The target is protein TonB from Pseudomonadota.

Target sequence: MSFLRSATVLAASLMIALAAHAAPKIVKKVPPDFPAEASKKGISTGVVKAKLVIEADGKVSDVEIVEAEPKRVFDRAVKAALMEWKFEPGEKTSHEVKLVFKNED

Starting minibinder sequence: PSRREILEMMIEETIEDIKANIKLIKIANKKIKELEERIERERKGGPGLEIENVEVEKQLKLFKAIKEVLIALLKANIIKLKILIYELN

Predicted complex (target, then binder):
């Protein structure tokens, strides 16, 4: 049955293509400072999605806040921290991360 | 070649296809485990902070989907094998 074998070969090819894509590995993490503004407002949780530009030497050269909830509470702290992150050297690429602030305990 | 020889050849080919499919499922499982372990290692951002690697999460979902397709193809090949054995006997 050429259909079943062809479908199996297609699935194998997709796995090979996916395995060739390597998401950049984080070498250095810097946690964001908890904003005083959040403390004033009694805000202790949040979600920030950011897009990073990672240079060939692994330095972060740009950070764009893609989504944030609550808006404009954690953005500056996240951007400042992410600019200090380092990744394994490779090709210049962009990468998305999501930071989830939750209550301790 | 006789009808019996043709059926025996088709049975051997189907067994080889089943073996290949099982190997692919094992590769998918190994990659899924690797990605799940990486997600857990990278999640820790410090007290009260979790980090999600969006690209690794997408990769994991895709490998899981491919695994489900491979399982369906394995089931189809097993049915094919049963039919061929019935026709031989």

All structures and binding effects described here come from computational predictions of the interface, not from measurements.

## Design 1: A28M/P47N

The starting binder serves as the parent sequence until a design improves on it. Its A28, in helix 1, grazes target M15, while P47, in a loop, has no stable target contact. Taken together, A28M/P47N is predicted to disfavor binding. Neither new side chain engages the target, and binder L24, F63 and L70 all lose contact with target M15. Methionine may be too bulky at position 28.

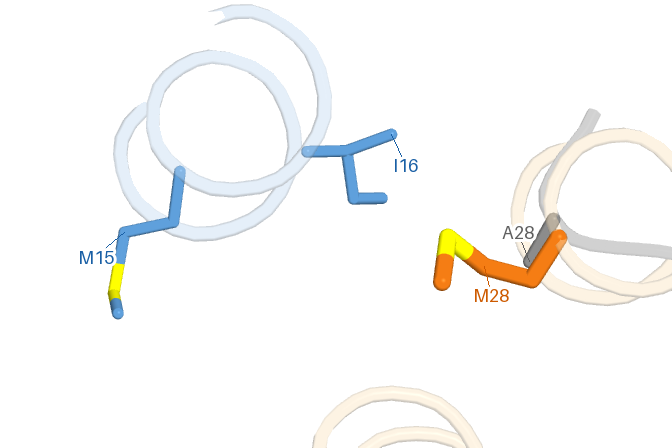
A28M beside target M15 and I16, with the old side chain gray, the new one orange and target residues blue. Throughout, dashed lines are the polar contacts of just the one model drawn; the text goes by what most predictions agree on, which may be fewer bonds.

## Design 2: E50H/I51L

In the binder's strand, E50 forms a backbone hydrogen bond with target V100 and a salt bridge with K102, while I51 rests against target K29 and W85. E50H/I51L has no net effect on predicted binding, and the parent sequence stays. H50 loses the salt bridge but keeps the backbone bond and touches target K102; L51 trades target K29 for L99. Preserved strand pairing may explain the tolerance.

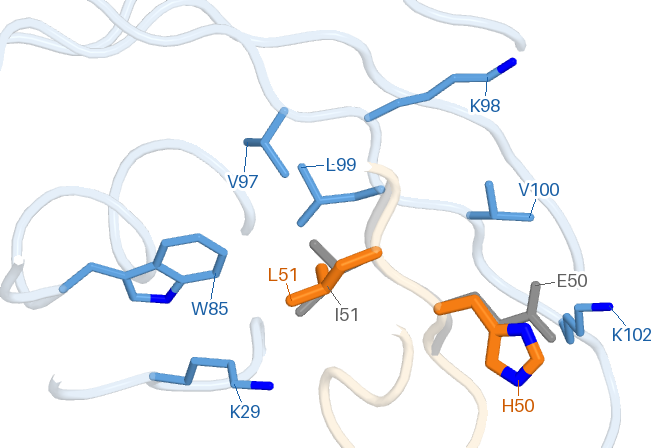
E50H/I51L with target K29, W85, L99, V100 and K102.

## Design 3: A28V/L62F

Binder A28 lies at the edge of target M15, and L62, in helix 2, leans on target L18. With A28V/L62F, the binder is expected to grip more loosely than the parent sequence. V28 meets target I16, F62 moves to target A19, and binder L24 loses target A12 and M15. The larger side chains probably displace the target helix.

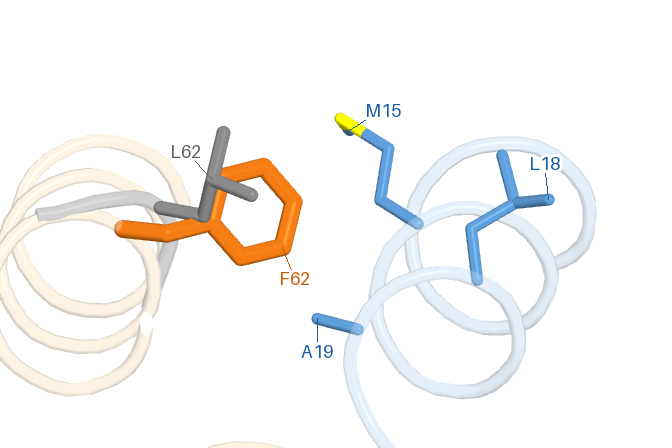
L62F with target M15, L18 and A19.

## Design 4: E42K/N77L

Binder E42, in helix 1, makes a backbone hydrogen bond to target K29, and N77, in helix 2, skims target L4. The predicted effect of E42K/N77L is unfavorable. L77 settles against target L4, but the bonds from binder positions 42 and 44 to target K29 disappear. A lysine near target K25 and K29 may be repelled.

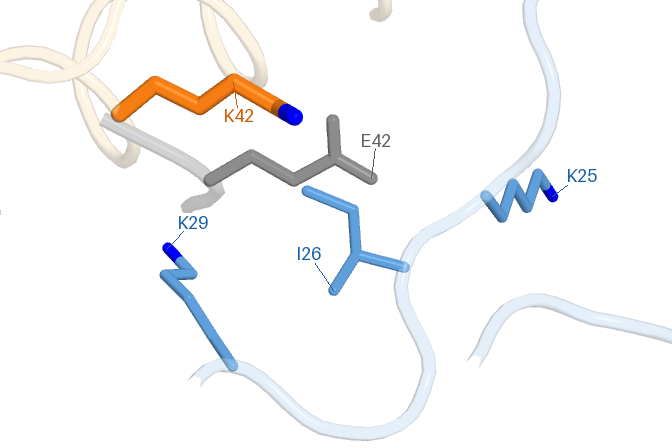
E42K with target K25, I26 and K29.

## Design 5: A28V/L49I

Binder L49, in the strand, nestles among target P31, P32, L99 and F101, while A28 brushes target M15. According to the structural model, A28V/L49I decreases binding. I49 loses target P31, V28 again meets target I16, and binder L24 again loses target A12 and M15. Both substitutes branch close to the backbone, which may suit neither site.

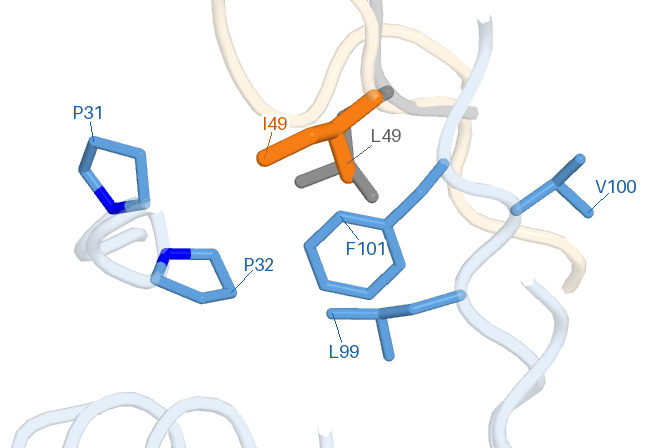
L49I with target P31, P32, L99 and F101.

## Design 6: L24F/L73W

Binder L24, in helix 1, touches target A12 and M15; L73, in helix 2, touches target A7 and T8. As a pair, L24F/L73W appears to disfavor binding in the model. F24 retains only target A12 and W73 only target A7, while binder A76 loses target L4. Rigid rings probably fit this surface of small residues less closely than leucine.

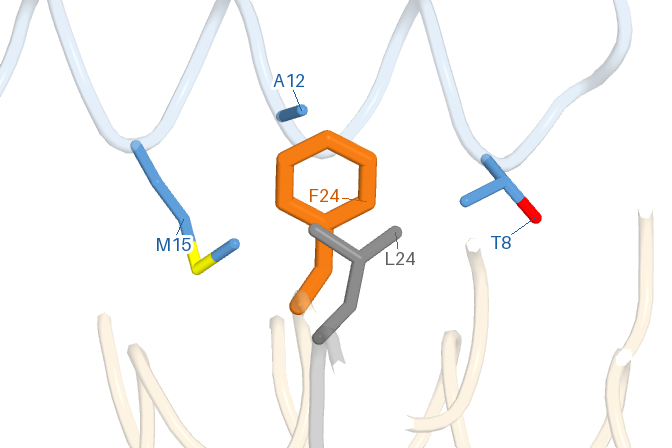
L24F with target T8, A12 and M15.

## Design 7: L49I/L73N

Binder L49 occupies the hydrophobic site around target P31 and L99, and L73 covers target A7 and T8. The binder is changed by L49I/L73N, and the predicted result is impaired binding. I49 keeps only target P32 and F101, and N73 only target T8. Isoleucine misses target P31 again, suggesting that shape matters here, while polar asparagine offers little hydrophobic cover.

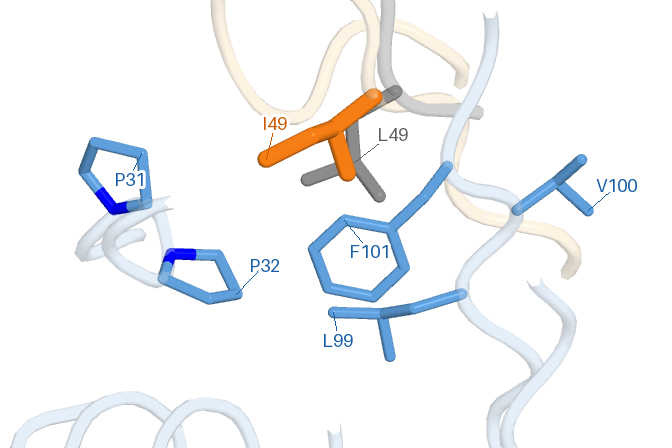
L49I with target P31, P32, L99 and F101.

## Design 8: K31M/R38K/E87Q

In binder helix 1, K31 has no lasting target contact, and R38 hydrogen-bonds to the backbone of target A23 and P24. Binder E87, in helix 2, makes no stable contact. With K31M/R38K/E87Q, the binder is expected to hold the target more tightly, and this becomes the parent sequence. M31 just reaches target A19, K38 keeps only the bond to target A23, and Q87 remains uninvolved. Removing a charge near the hydrophobic target helix may help, but the contacts do not clearly explain the gain.

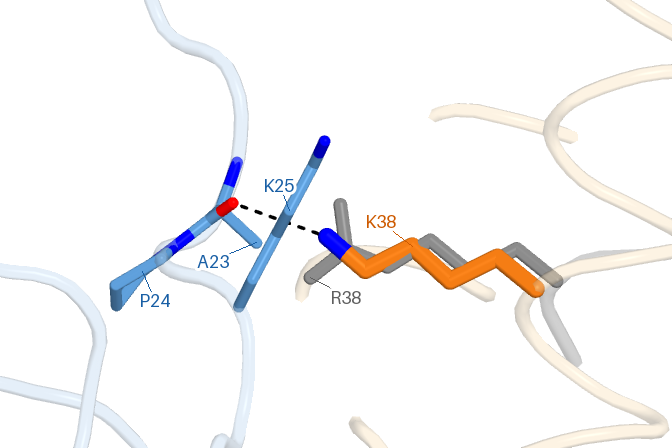
R38K with target A23, P24 and K25.

## Design 9: V56S/Q59H

In binder helix 2, V56 grazes target A23, while Q59 touches target L18 and hydrogen-bonds to its backbone. The computed effect of V56S/Q59H is favorable, and both mutations join the parent sequence. S56 still only grazes target A23. H59 gives up the hydrogen bond but lies against target L18 and H21, and binder I66 gains target A11. The flat imidazole ring may seat this end of the target helix better, although the two mutations are not tested separately.

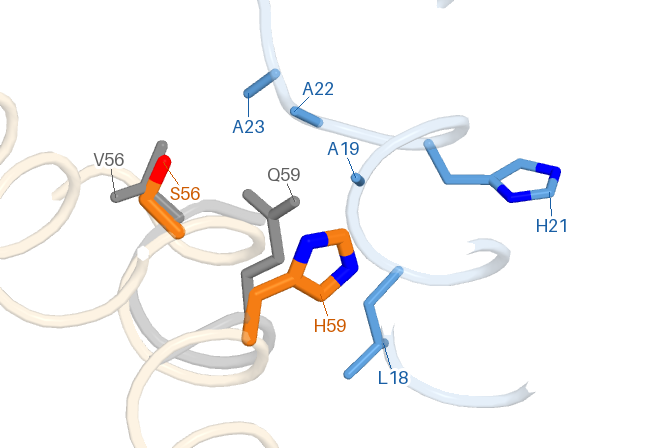
V56S/Q59H with target L18, H21 and A23.

## Design 10: G45W/E55K/I66M

Binder G45, in a loop, skims target P31. In helix 2, E55 hydrogen-bonds to target H95, and I66 touches target A11, L14 and M15. According to the model, G45W/E55K/I66M greatly decreases binding. W45 spreads across target K29 through P32, W85 and L99, yet K55 abandons target H95 for H21 and A23, and M66 trades target A11 for L18. Those losses, or strain from replacing a loop glycine, may outweigh the added contact.

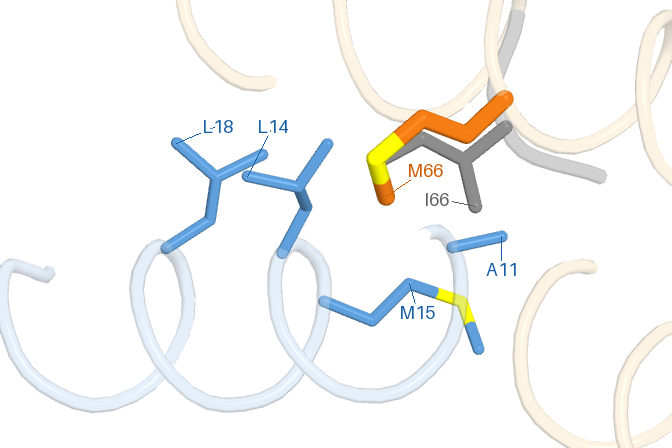
I66M with target A11, L14, M15 and L18.

## Design 11: E55R/I66E

Binder E55 bonds to target H95, and I66 sits against target A11, L14 and M15. Taken together, E55R/I66E is predicted to disfavor binding. R55 leaves target H95 to bond with the backbone of target H21, A22 and S94, while E66 loses target A11. Placing a carboxylate against leucine and methionine is probably costly, since it must shed water without finding a charged partner.

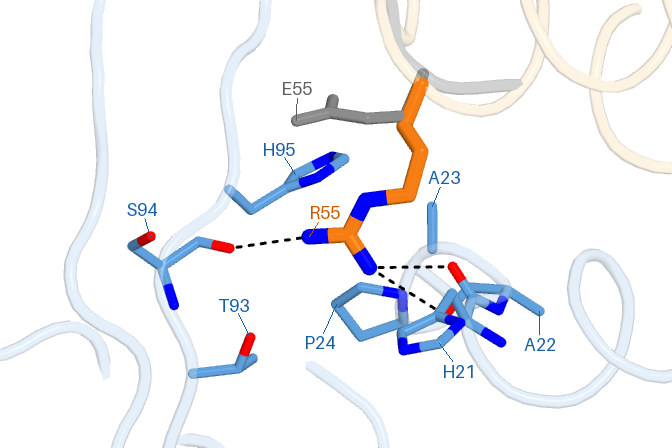
E55R with target H21, A22, S94 and H95.

## Design 12: V54P/F63L

Near the start of binder helix 2, V54 touches target E96 and V97 and makes a backbone hydrogen bond with E96. Binder F63 rests on target M15 and L18. Predicted binding is enhanced by V54P/F63L, which is carried into the parent sequence. P54 loses the hydrogen bond and L63 keeps only target L18, but binder I27, A28 and M31 now close around target M15. The smaller leucine may let that methionine settle against helix 1, while proline may stabilize the start of helix 2.

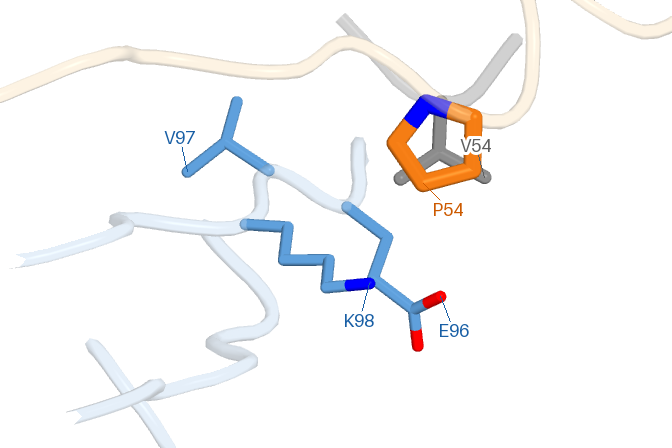
V54P with target E96, V97 and K98.

## Design 13: I27W/K38L

In binder helix 1, I27 touches target M15 and K38 lies along target K25. With I27W/K38L, the binder is expected to grip about as tightly as the parent sequence, which is retained. W27 keeps target M15 and adds I16, and L38 still meets target K25, but binder H59 loses target H21. Gains and losses may cancel, and position 38 seems not to require a positive charge.

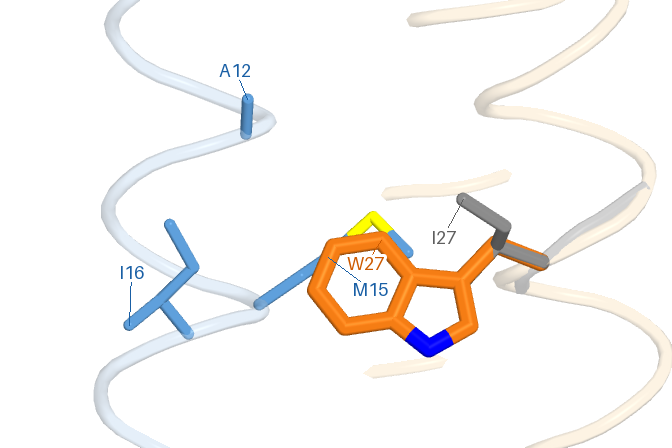
I27W with target A12, M15 and I16.

## Design 14: A28L/M31L/H59Q

Binder A28 and M31 flank target M15, and H59 contacts target L18 and H21. The predicted effect of A28L/M31L/H59Q is strongly unfavorable. L28 shifts to target I16, L31 makes only glancing contacts, and Q59 bonds to the backbone of target A19, A20 and H21. Binder I27 loses target M15 and L62 loses target L18. The target helix seems to slip out of register, which the new hydrogen bonds do not offset.

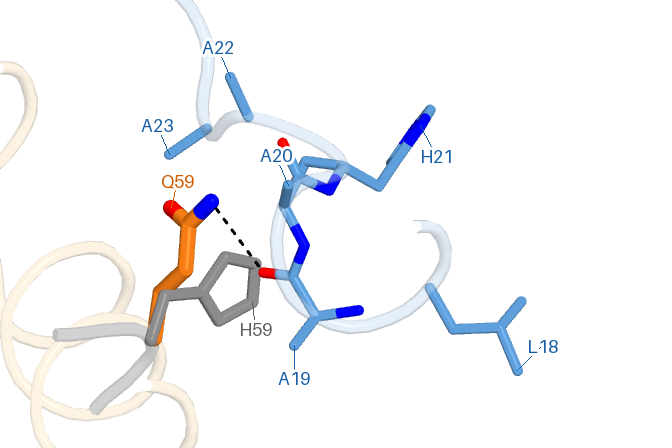
H59Q with target L18, A19, A20 and H21.

## Design 15: L70I/L73Y

In binder helix 2, L70 touches target A11, and L73 spans target L4, A7 and T8. According to the model, L70I/L73Y sharply decreases binding. I70 keeps target A11 and binder N21 gains a hydrogen bond to target T8, but Y73 loses target L4. A ring again seems a poor fit at position 73, though such modest contact changes hardly explain the size of the drop.

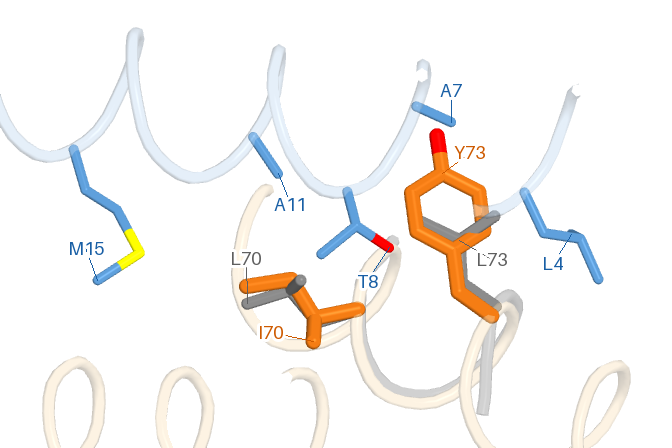
L70I/L73Y with target L4, A7, T8 and A11.

## Design 16: A28L/E52Q

Binder A28 touches target M15. In the strand, E52 forms both a backbone hydrogen bond and a salt bridge with target K98. In combination, A28L/E52Q appears to disfavor binding in the model. L28 keeps target M15, and Q52 keeps the backbone bond but loses the salt bridge; binder L73 also loses target L4. The missing charge, crowding at position 28, or both could be responsible.

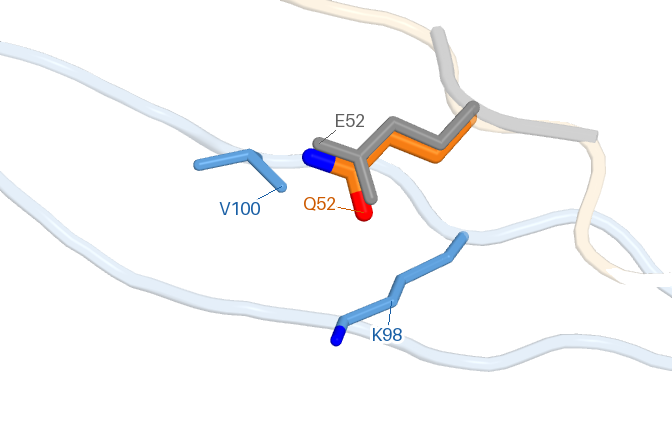
E52Q with target K98 and V100.

## Design 17: K38E/G48P/E50L

Binder K38 lies against target K25, loop residue G48 shares a backbone hydrogen bond with target K102, and E50 forms a salt bridge with that same lysine. The predicted consequence of K38E/G48P/E50L is severe impairment. E38 still touches target K25 and the backbone bonds at positions 48 and 50 survive, but L50 loses target K102 entirely, and binder P47 loses target E104. Because Design 2 tolerates losing the salt bridge, proline strain or the lost packing is a likelier cause.

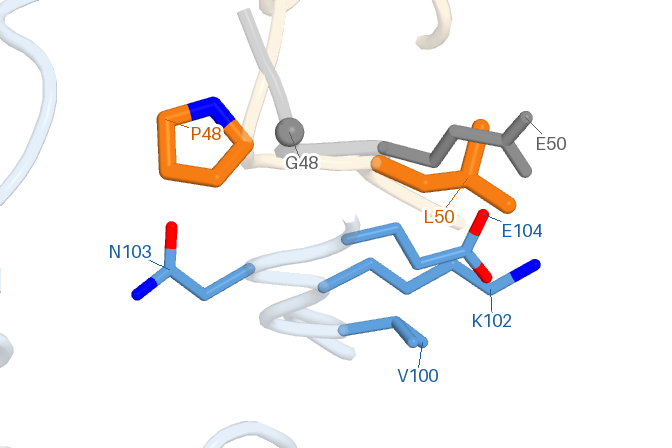
G48P/E50L with target V100, K102 and E104.

## Design 18: P47K/H59K/K80E

Binder P47 touches target E104, H59 meets target L18 and H21, and K80, in helix 2, skims target L4. With P47K/H59K/K80E, the binder is expected to hold on more loosely than the parent sequence. K47 finds no stable partner, K59 only brushes target L18 and A22, and E80 still skims target L4. Flexible lysines probably cannot reproduce the packing of the rings they replace.

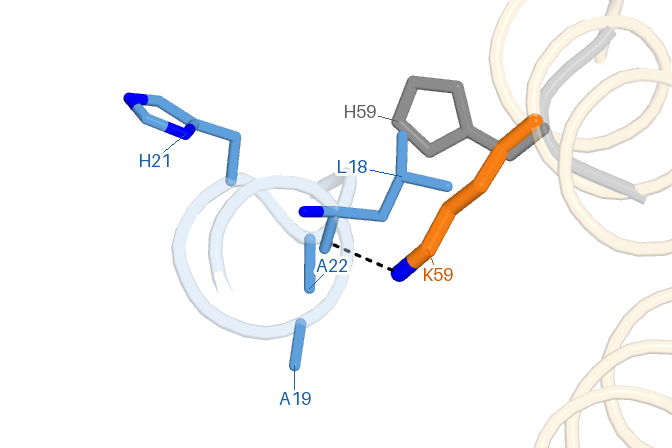
H59K with target L18, H21 and A22.

## Design 19: P54V/E55P/L73A

Binder P54 lightly touches target E96, V97 and K98, E55 bonds to target H95, and L73 covers target L4, A7 and T8. The computed effect of P54V/E55P/L73A is highly unfavorable. V54 regains the backbone bond with target E96, but P55 touches target H95 without bonding to it, and A73 scarcely reaches target L4 and T8. Lost hydrophobic cover and the missing histidine bond probably outweigh the restored contact.

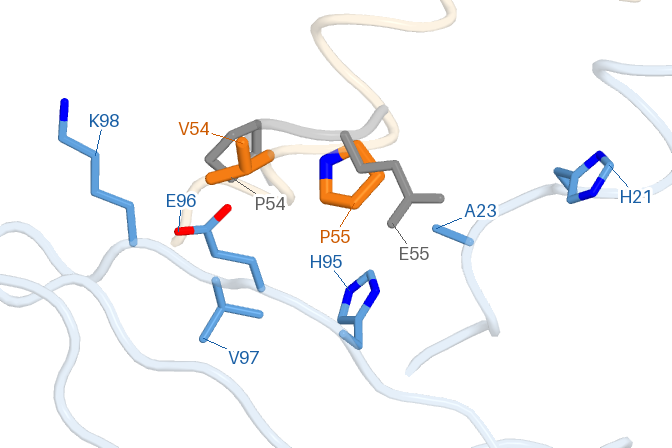
P54V/E55P with target H95, E96 and V97.

## What the target wants from a binder

The best sequence overall is Design 12, which carries K31M/R38K/V54P/V56S/Q59H/F63L/E87Q. It is predicted to bind far better than the starting binder, with a confidently modelled interface.

Final sequence: PSRREILEMMIEETIEDIKANIKLIKIANKMIKELEEKIERERKGGPGLEIENPESEKHLKLLKAIKEVLIALLKANIIKLKILIYQLN

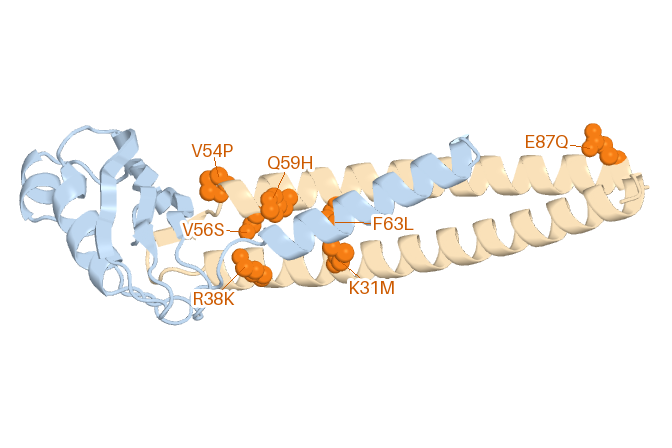
The final complex, with the target pale blue, the binder pale orange and side chains that differ from the start as orange spheres.

The predictions favor a binder that grips two surfaces, although every design combines mutations, so individual preferences remain inferences. The first surface is the target's hydrophobic N-terminal helix. Binder I27, a small A28 and M31 surround target M15, while L24, L62, L63, I66, L70 and L73 supply aliphatic cover along the helix. At its ends, binder D17 pairs with target R5, and H59 lies against target L18 and H21.

The second surface is the target's edge strand, which pairs with the binder backbone at positions 48, 50 and 52. Here the predictions favor leucine at binder position 49, an aliphatic residue at 51, and glutamates at 52 and 55 for target K98 and H95. Binder E50 pairs with target K102, though its charge seems dispensable. Nearby, they favor keeping binder E42 beside target K29 and proline at binder position 54.

The predictions argue against enlarging binder A28, placing aromatic rings at 24 or 62, replacing L73, charging position 66, introducing lysine at 42, 55 or 59, and substituting the loop glycines 45 and 48. Extra contacts alone are no guide: a snug, undisturbed fit to both surfaces appears to matter more.